A minibinder against ADP-ribosylation factor-like protein 16

The surface we are looking at was a largely helical patch of ADP-ribosylation factor-like protein 16 from Homosclerophorida, with hydrophobic side chains in the middle and polar ones around the rim. A 65-residue minibinder covered it with two helices.

The target's sequence: MCLLLGVRGVGKTLLLKQLQAVLSGEQVNQKETPPTIPTVGTNLVTLKFGKKTCTVRELGGCMAPIWNSYFKGVTHLIFMIDLAHRQQVAASCIELLNSLSSNDLQEVRVLILFNKIDIEVPVGMTFTEISSILRLDDIMSTSPQTVDVLHCSAIRGDGLSEVVQWLETHASHN

The starting binder: MTEEEFKRKLKFKGIQLEIFQYLLKWMKEDGYSDEELEEAAIKFYKKQAKNLRELIKEYEESLKQ

Folding the sequences together gives this model.
């Protein structure tokens, strides 16, 4: 079971729709995607990589106080942070730290996924800035979890093949 | 758990505390209320305290092996 977390509005539901499109062979950049509505509760999606599958559970951002009730049995985590919304970045990072501190997630493989939902907004954080602030090198070297870092645009489709590859390589099974 | 693993997990907790303190300052600059900052700090420190107690207990049990 792979869990998809992130504060409200980081693009979780759009990410899942775009990953499904990539896996079905659709052209992500050529397809208009309607705006997603905020996720209330949970959303469960099965991604297929030929004969291998990965089940992803998305939790709504408003559920952050109870995310921990979904941690048992989780083997993989995607934690999504939106770099385009500067006012939410610090709070998102705090929720990441809270998640990494959970005892139920100590043996989980983690992908920290930095997303830019609105690629046409030049004002936001760069990956270099957030990497320094979060001390990503220190987290990756000392965390009890195996932590990987990727970066994407769910709306444009940039970086999605790397996310697919991460899921297929690490989280999929027969 | 080895002594090396225990020390690494303790180092990670120290790093998380340093990052958290910086993030709280940033949230204040972003206009979060004192109540929101206090709630975030109480939640974070309670979780860290629980996690630390469990880490110590796990290490102590491993010394009995």

The binder's first helix lay across the target's A90, I94, L97, I133 and I139, and the second ran past E95, N98, S101 and N103. Every structure and binding effect here was a prediction, made by evaluating computer-built interfaces rather than by experiment. Each mutant was made from the best design so far, the incumbent, and compared with it.

1. The first mutant combined I19V in the first helix, Y32L in the connecting loop and K47A in the second helix, and it ranked worse than the start. Valine kept isoleucine's contacts with the target's L97, L134, R135 and I139. However, L32 lost tyrosine's hydrogen bond to the target's Q87 backbone, and A47 only grazed N98, where lysine had rested against N98 and S101. Any of these mutations could have been responsible.

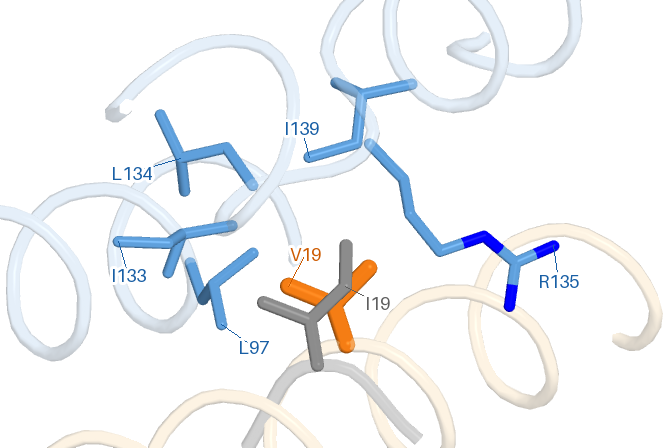
I19V beside the target's L97, L134, R135 and I139, with the old side chain in gray, the new one in orange and target residues in blue. Here and below, any dashes link polar atoms that lie close in one sampled model; the description keeps to bonds found in a majority of the models.

2. With F12N in the first helix and Q48H in the second, the modelled interaction got stronger. Phenylalanine had touched the target's L100, I139 and T142 through P144, whereas the smaller asparagine hydrogen-bonded to T142. H48 gave up glutamine's bond to the target's S101 and found no lasting partner. A polar residue may have suited the rim at position 12, although this mutant could not separate the two effects. It became the incumbent.

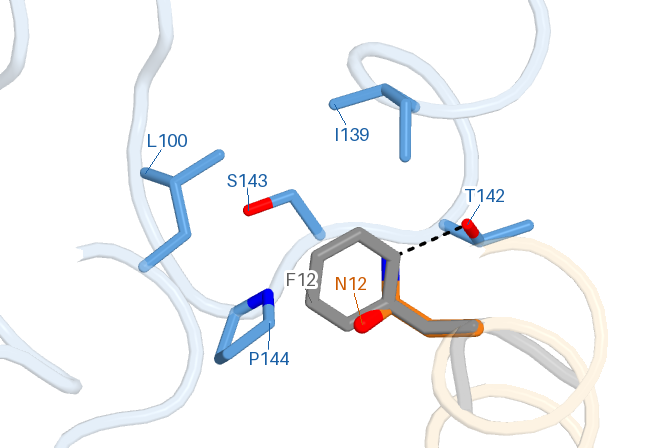
F12N with the target's L100, I139, T142, S143 and P144.

3. L23R, in the first helix, ranked far worse. Leucine had nestled against the target's A90, C93 and I94, and with arginine the binder could not be placed reliably. Burying a long, charged side chain on that nonpolar surface was probably too costly.

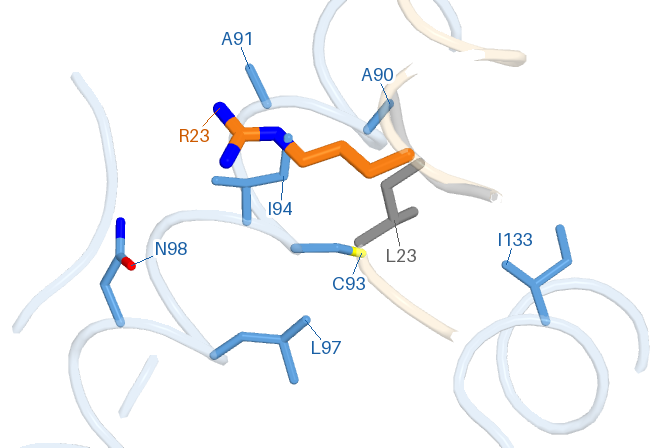
L23R laid onto the earlier design's pose, near the target's A90, C93 and I94.

4. Y22F and F44Y, one in each helix, left the ranking about the same. Position 22 leaned on the target's I133 with or without its hydroxyl, suggesting that the ring made the contact. Y44 lost phenylalanine's packing against the target's L97 and just brushed N98. The incumbent stayed.

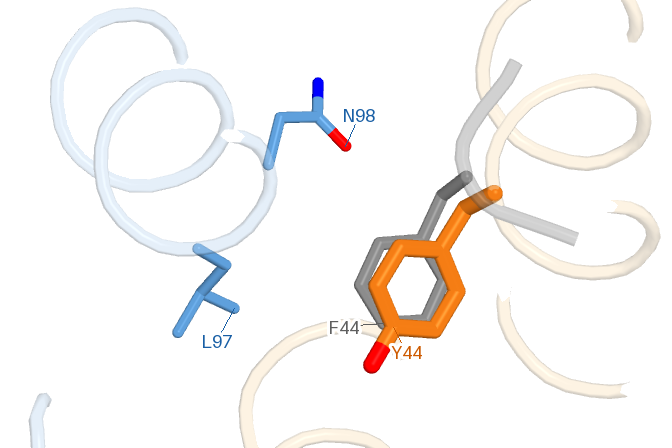
F44Y with the target's L97 and N98.

5. D30Q, late in the first helix, made no real difference to the modelled interaction. Aspartate had hardly reached the target's R86 and Q87, while the longer glutamine hydrogen-bonded to R86. Farther along, the binder's R8, K11 and N12 lost contacts with the target's T142, perhaps offsetting that gain. We kept aspartate.

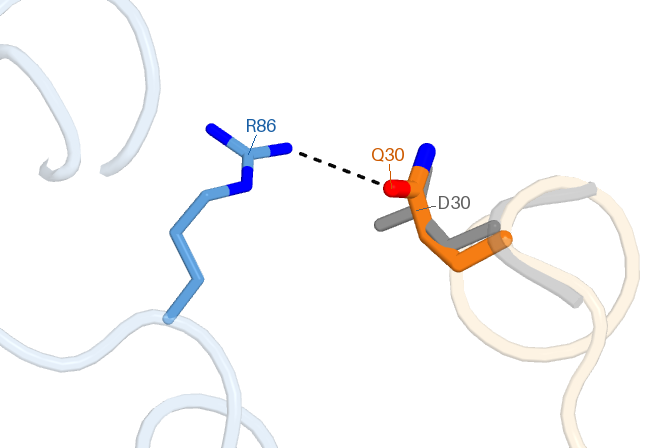
D30Q near the target's R86, with the old binder laid onto the new pose.

6. L23I was predicted to destabilize the complex. Of leucine's partners on the target, isoleucine kept C93 but lost A90 and I94. The two side chains are equal in size and both hydrophobic, so shape was the likely problem: isoleucine branches closer to the backbone.

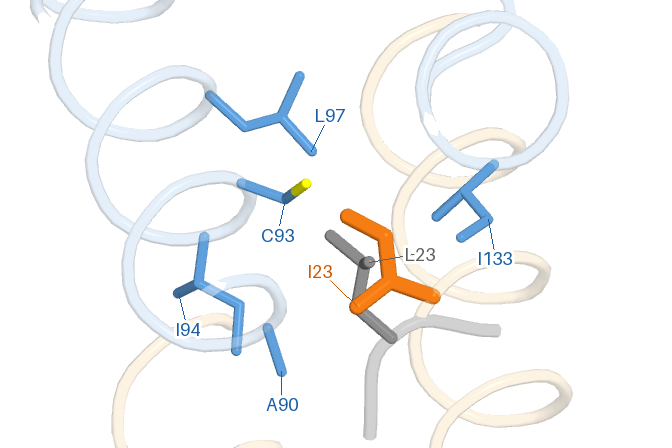
L23I with the target's A90, C93 and I94.

7. One helical turn along, M27L weakened the modelled interaction. Methionine had spread over the target's A90, A91 and I94. Leucine missed A91, and the binder's Y32 lost its bond to the Q87 backbone. A flexible, unbranched chain seemed to fit better over those small alanines.

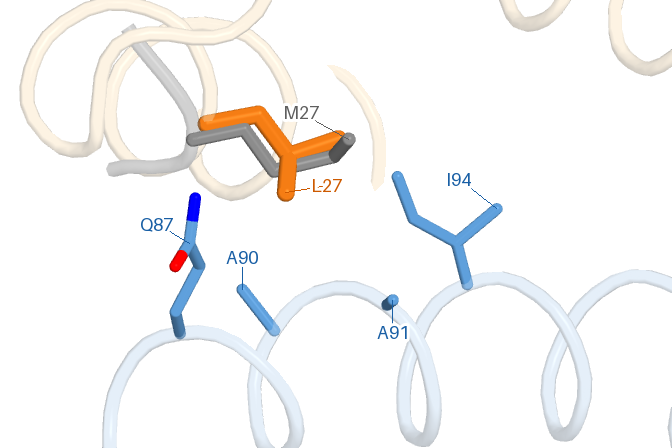
M27L with the target's Q87, A90, A91 and I94.

8. F20Q, in the middle of the first helix, ranked far worse. Glutamine still touched the target's I94, as phenylalanine had, so the contacts alone did not explain the drop. Presumably a polar amide was a poor substitute for a broad nonpolar ring against isoleucine.

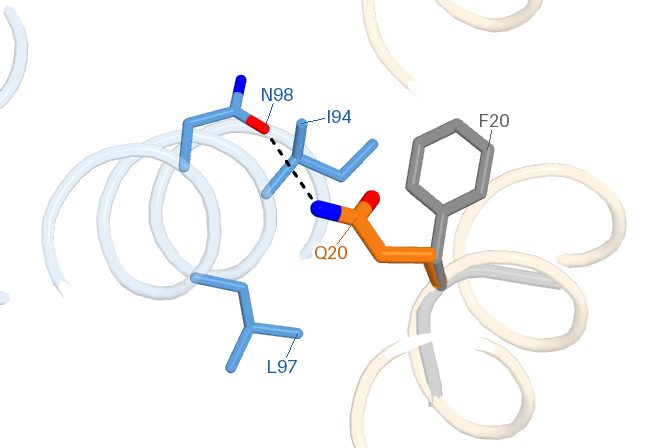
F20Q with the target's I94, L97 and N98.

9. Back at position 27, M27V was predicted to destabilize the complex greatly. No dependable binding arrangement emerged to compare with methionine's contacts at the target's A90, A91 and I94. Valine is shorter than leucine and less favorable in a helix, and either could explain its larger penalty.

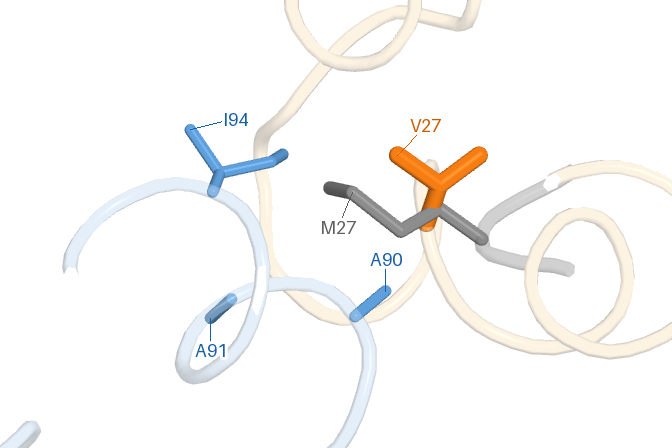
M27V with the target's A90, A91 and I94.

10. N12Y and W26F in the first helix came with E54D in the second, and the modelled interaction got weaker. Y12 traded the hydrogen bond to the target's T142 for broader packing, much like the original phenylalanine. F26 kept tryptophan's contacts with the target's M125 and I133 but lost V89 and A90. The shortened D54 scarcely reached N103, to which glutamate had hydrogen-bonded. We could not single out one cause.

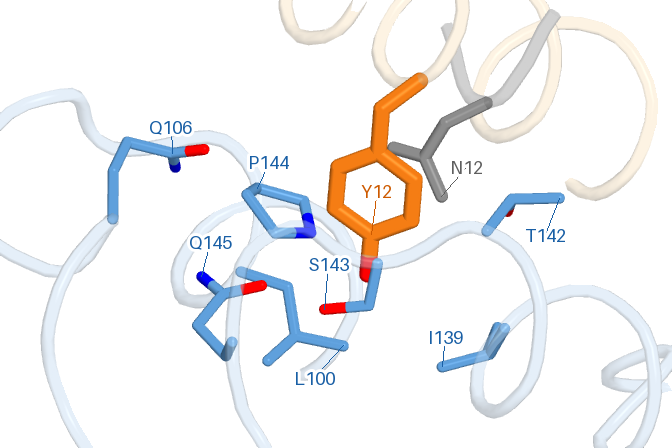
N12Y with the target's L100, T142, S143 and P144.

11. F20L also ranked worse. Leucine maintained the contact with the target's I94, although the binder's Q16 came off L97. The penalty was smaller than with glutamine, which suggested that nonpolar character helped here and that the ring's size or shape added something more.

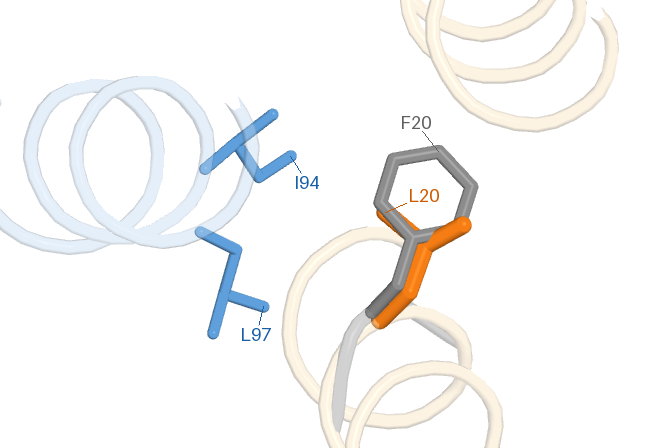
F20L with the target's I94 and L97.

12. R8Q, N12Q and F20Y, all in the first helix, made the modelled interaction much weaker. Q8 lost arginine's hydrogen bonds to the backbone of the target's T142 and S143, and Q12 lost asparagine's bond to T142. Y20 still met the target's I94, but brought a hydroxyl toward a nonpolar area. Loosening around T142 was a plausible cause, though the ring substitution could have contributed.

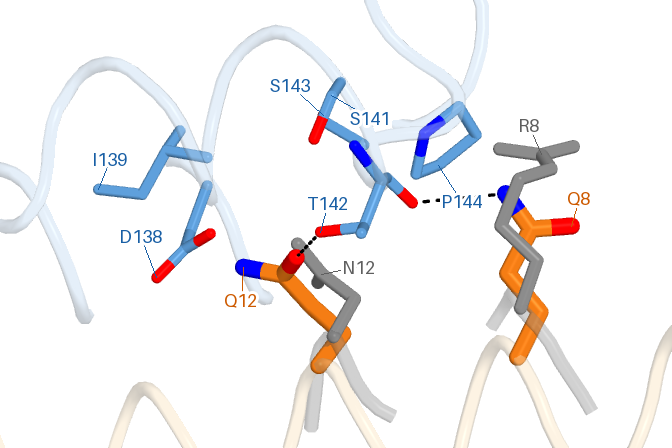
N12Q and R8Q with the target's S141, T142 and S143.

13. I19Y ranked far worse. Isoleucine had sat among the target's L97, L134, R135 and I139. Tyrosine lost L134 and gained hydrogen bonds to T142 and the D138 backbone, but the binder shifted, and its R8, K11 and N12 lost contacts with T142. The ring was probably too bulky for this site, new bonds notwithstanding.

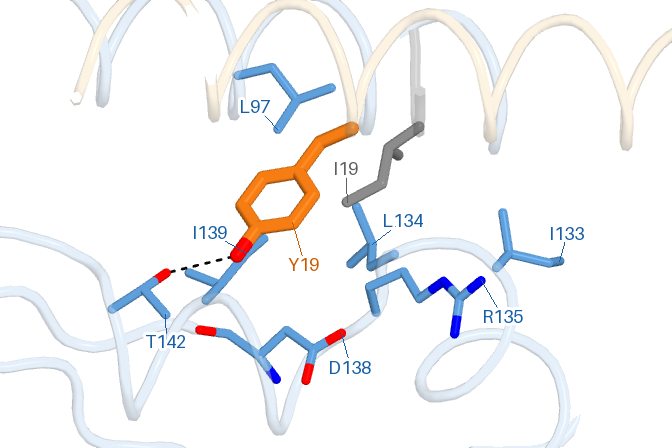
I19Y with the target's L97, L134, R135, D138, I139 and T142.

14. For R8N with Q16N, both in the first helix, the prediction was a greatly destabilized complex. Arginine had bonded to the target's backbone at T142 and S143, and glutamine had rested on L97. The mutant had no trustworthy placement. Both replacements were shorter and may have fallen short of those partners, but their effects were not separated.

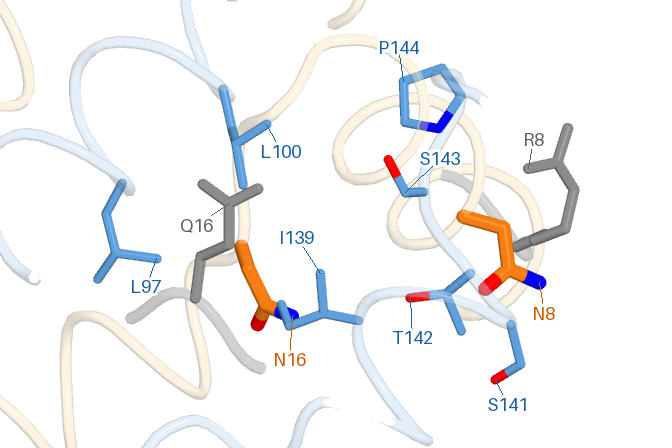
R8N and Q16N laid onto the earlier design's pose, near the target's L97, T142 and S143.

15. W26M, in the first helix, strengthened the modelled interaction. Methionine kept the target's A90 and I133 while giving up tryptophan's contacts with V89 and M125. The binder's D30 now settled against Q87, and Y32 lost its bond there. The contacts offered no clear explanation, though a flexible chain may have fitted more easily than the rigid indole. This mutant became the incumbent.

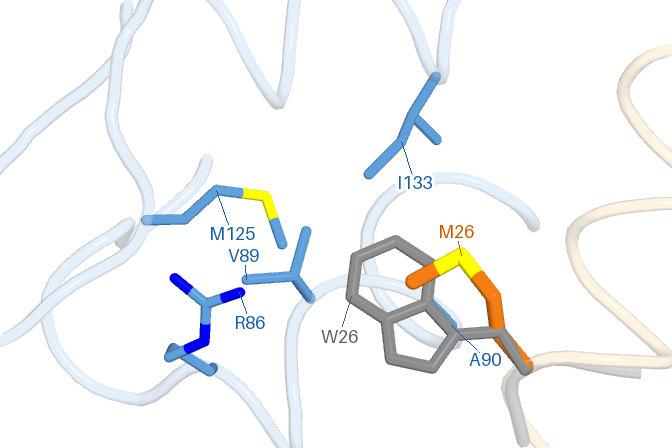
W26M with the target's V89, A90, M125 and I133.

16. K43R, K46A and K47I, all in the second helix, were predicted to stabilize the complex. R43 preserved lysine's salt bridge to the target's E95 and added a hydrogen bond to the A64 backbone. I47 packed against the target's N98, replacing lysine's backbone bond there and its contact with S101. Position 46 had no persistent partner before or after. Meanwhile the binder's H48 engaged L97 and S101 and hydrogen-bonded to N98. The helix appeared better seated, though the credit belonged to the set, and all three mutations were carried forward.

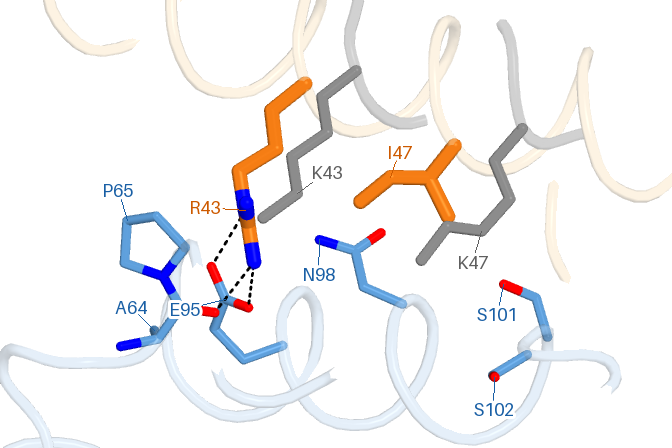
K43R and K47I with the target's A64, E95, N98 and S101.

17. H48Q restored the original residue in the second helix, and it ranked about the same. Glutamine exchanged histidine's packing and its bond to the target's N98 for a hydrogen bond to S101, so either seemed acceptable. This hinted that F12N had driven the gain in mutant 2, although the surrounding residues had since changed. Histidine stayed.

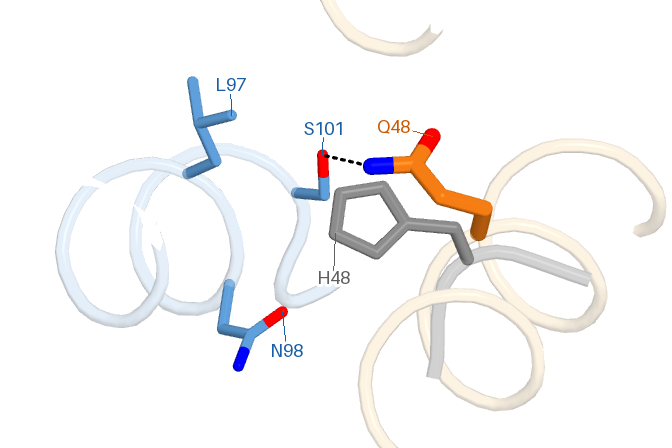
H48Q with the target's L97, N98 and S101.

The best design was therefore mutant 16, carrying F12N, W26M, K43R, K46A, K47I and Q48H. It ranked far better than the start, and its interface was predicted with confidence.

Its sequence: MTEEEFKRKLKNKGIQLEIFQYLLKMMKEDGYSDEELEEAAIRFYAIHAKNLRELIKEYEESLKQ

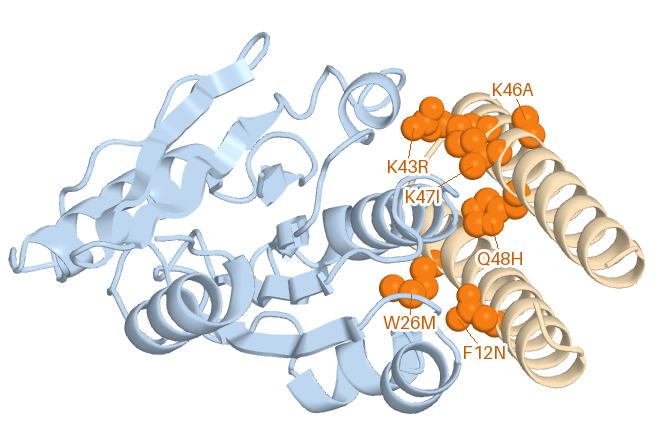
The final complex, with the target in pale blue, the binder in pale orange and side chains that differ from the start as orange spheres.

So what did this target want from a binder? The predictions favored a closely fitted hydrophobic face on the first helix: I19 against the target's L97, L134 and I139, F20 against I94, L23 against A90, C93 and I94, and methionines at 26 and 27 around A90. Around that face, they favored a design with polar anchors. The binder's R8 and N12 met the target's T142, E18 formed a salt bridge with R135, and R43 paired with E95. I47 and either histidine or glutamine at 48 lay by the target's N98 and S101, while N51 and E54 bonded to N103. Several of these anchors were never tested alone.

The predictions argued against charge or early branching at binder position 23, leucine or glutamine at 20, shorter branched chains at 27 and a bulky ring at 19. Both mutants that shortened R8 also fared badly, though each carried other mutations. Above all, the modelled interface favored side chains that fitted the hydrophobic center, and extra hydrogen bonds did not make up for a poor fit there.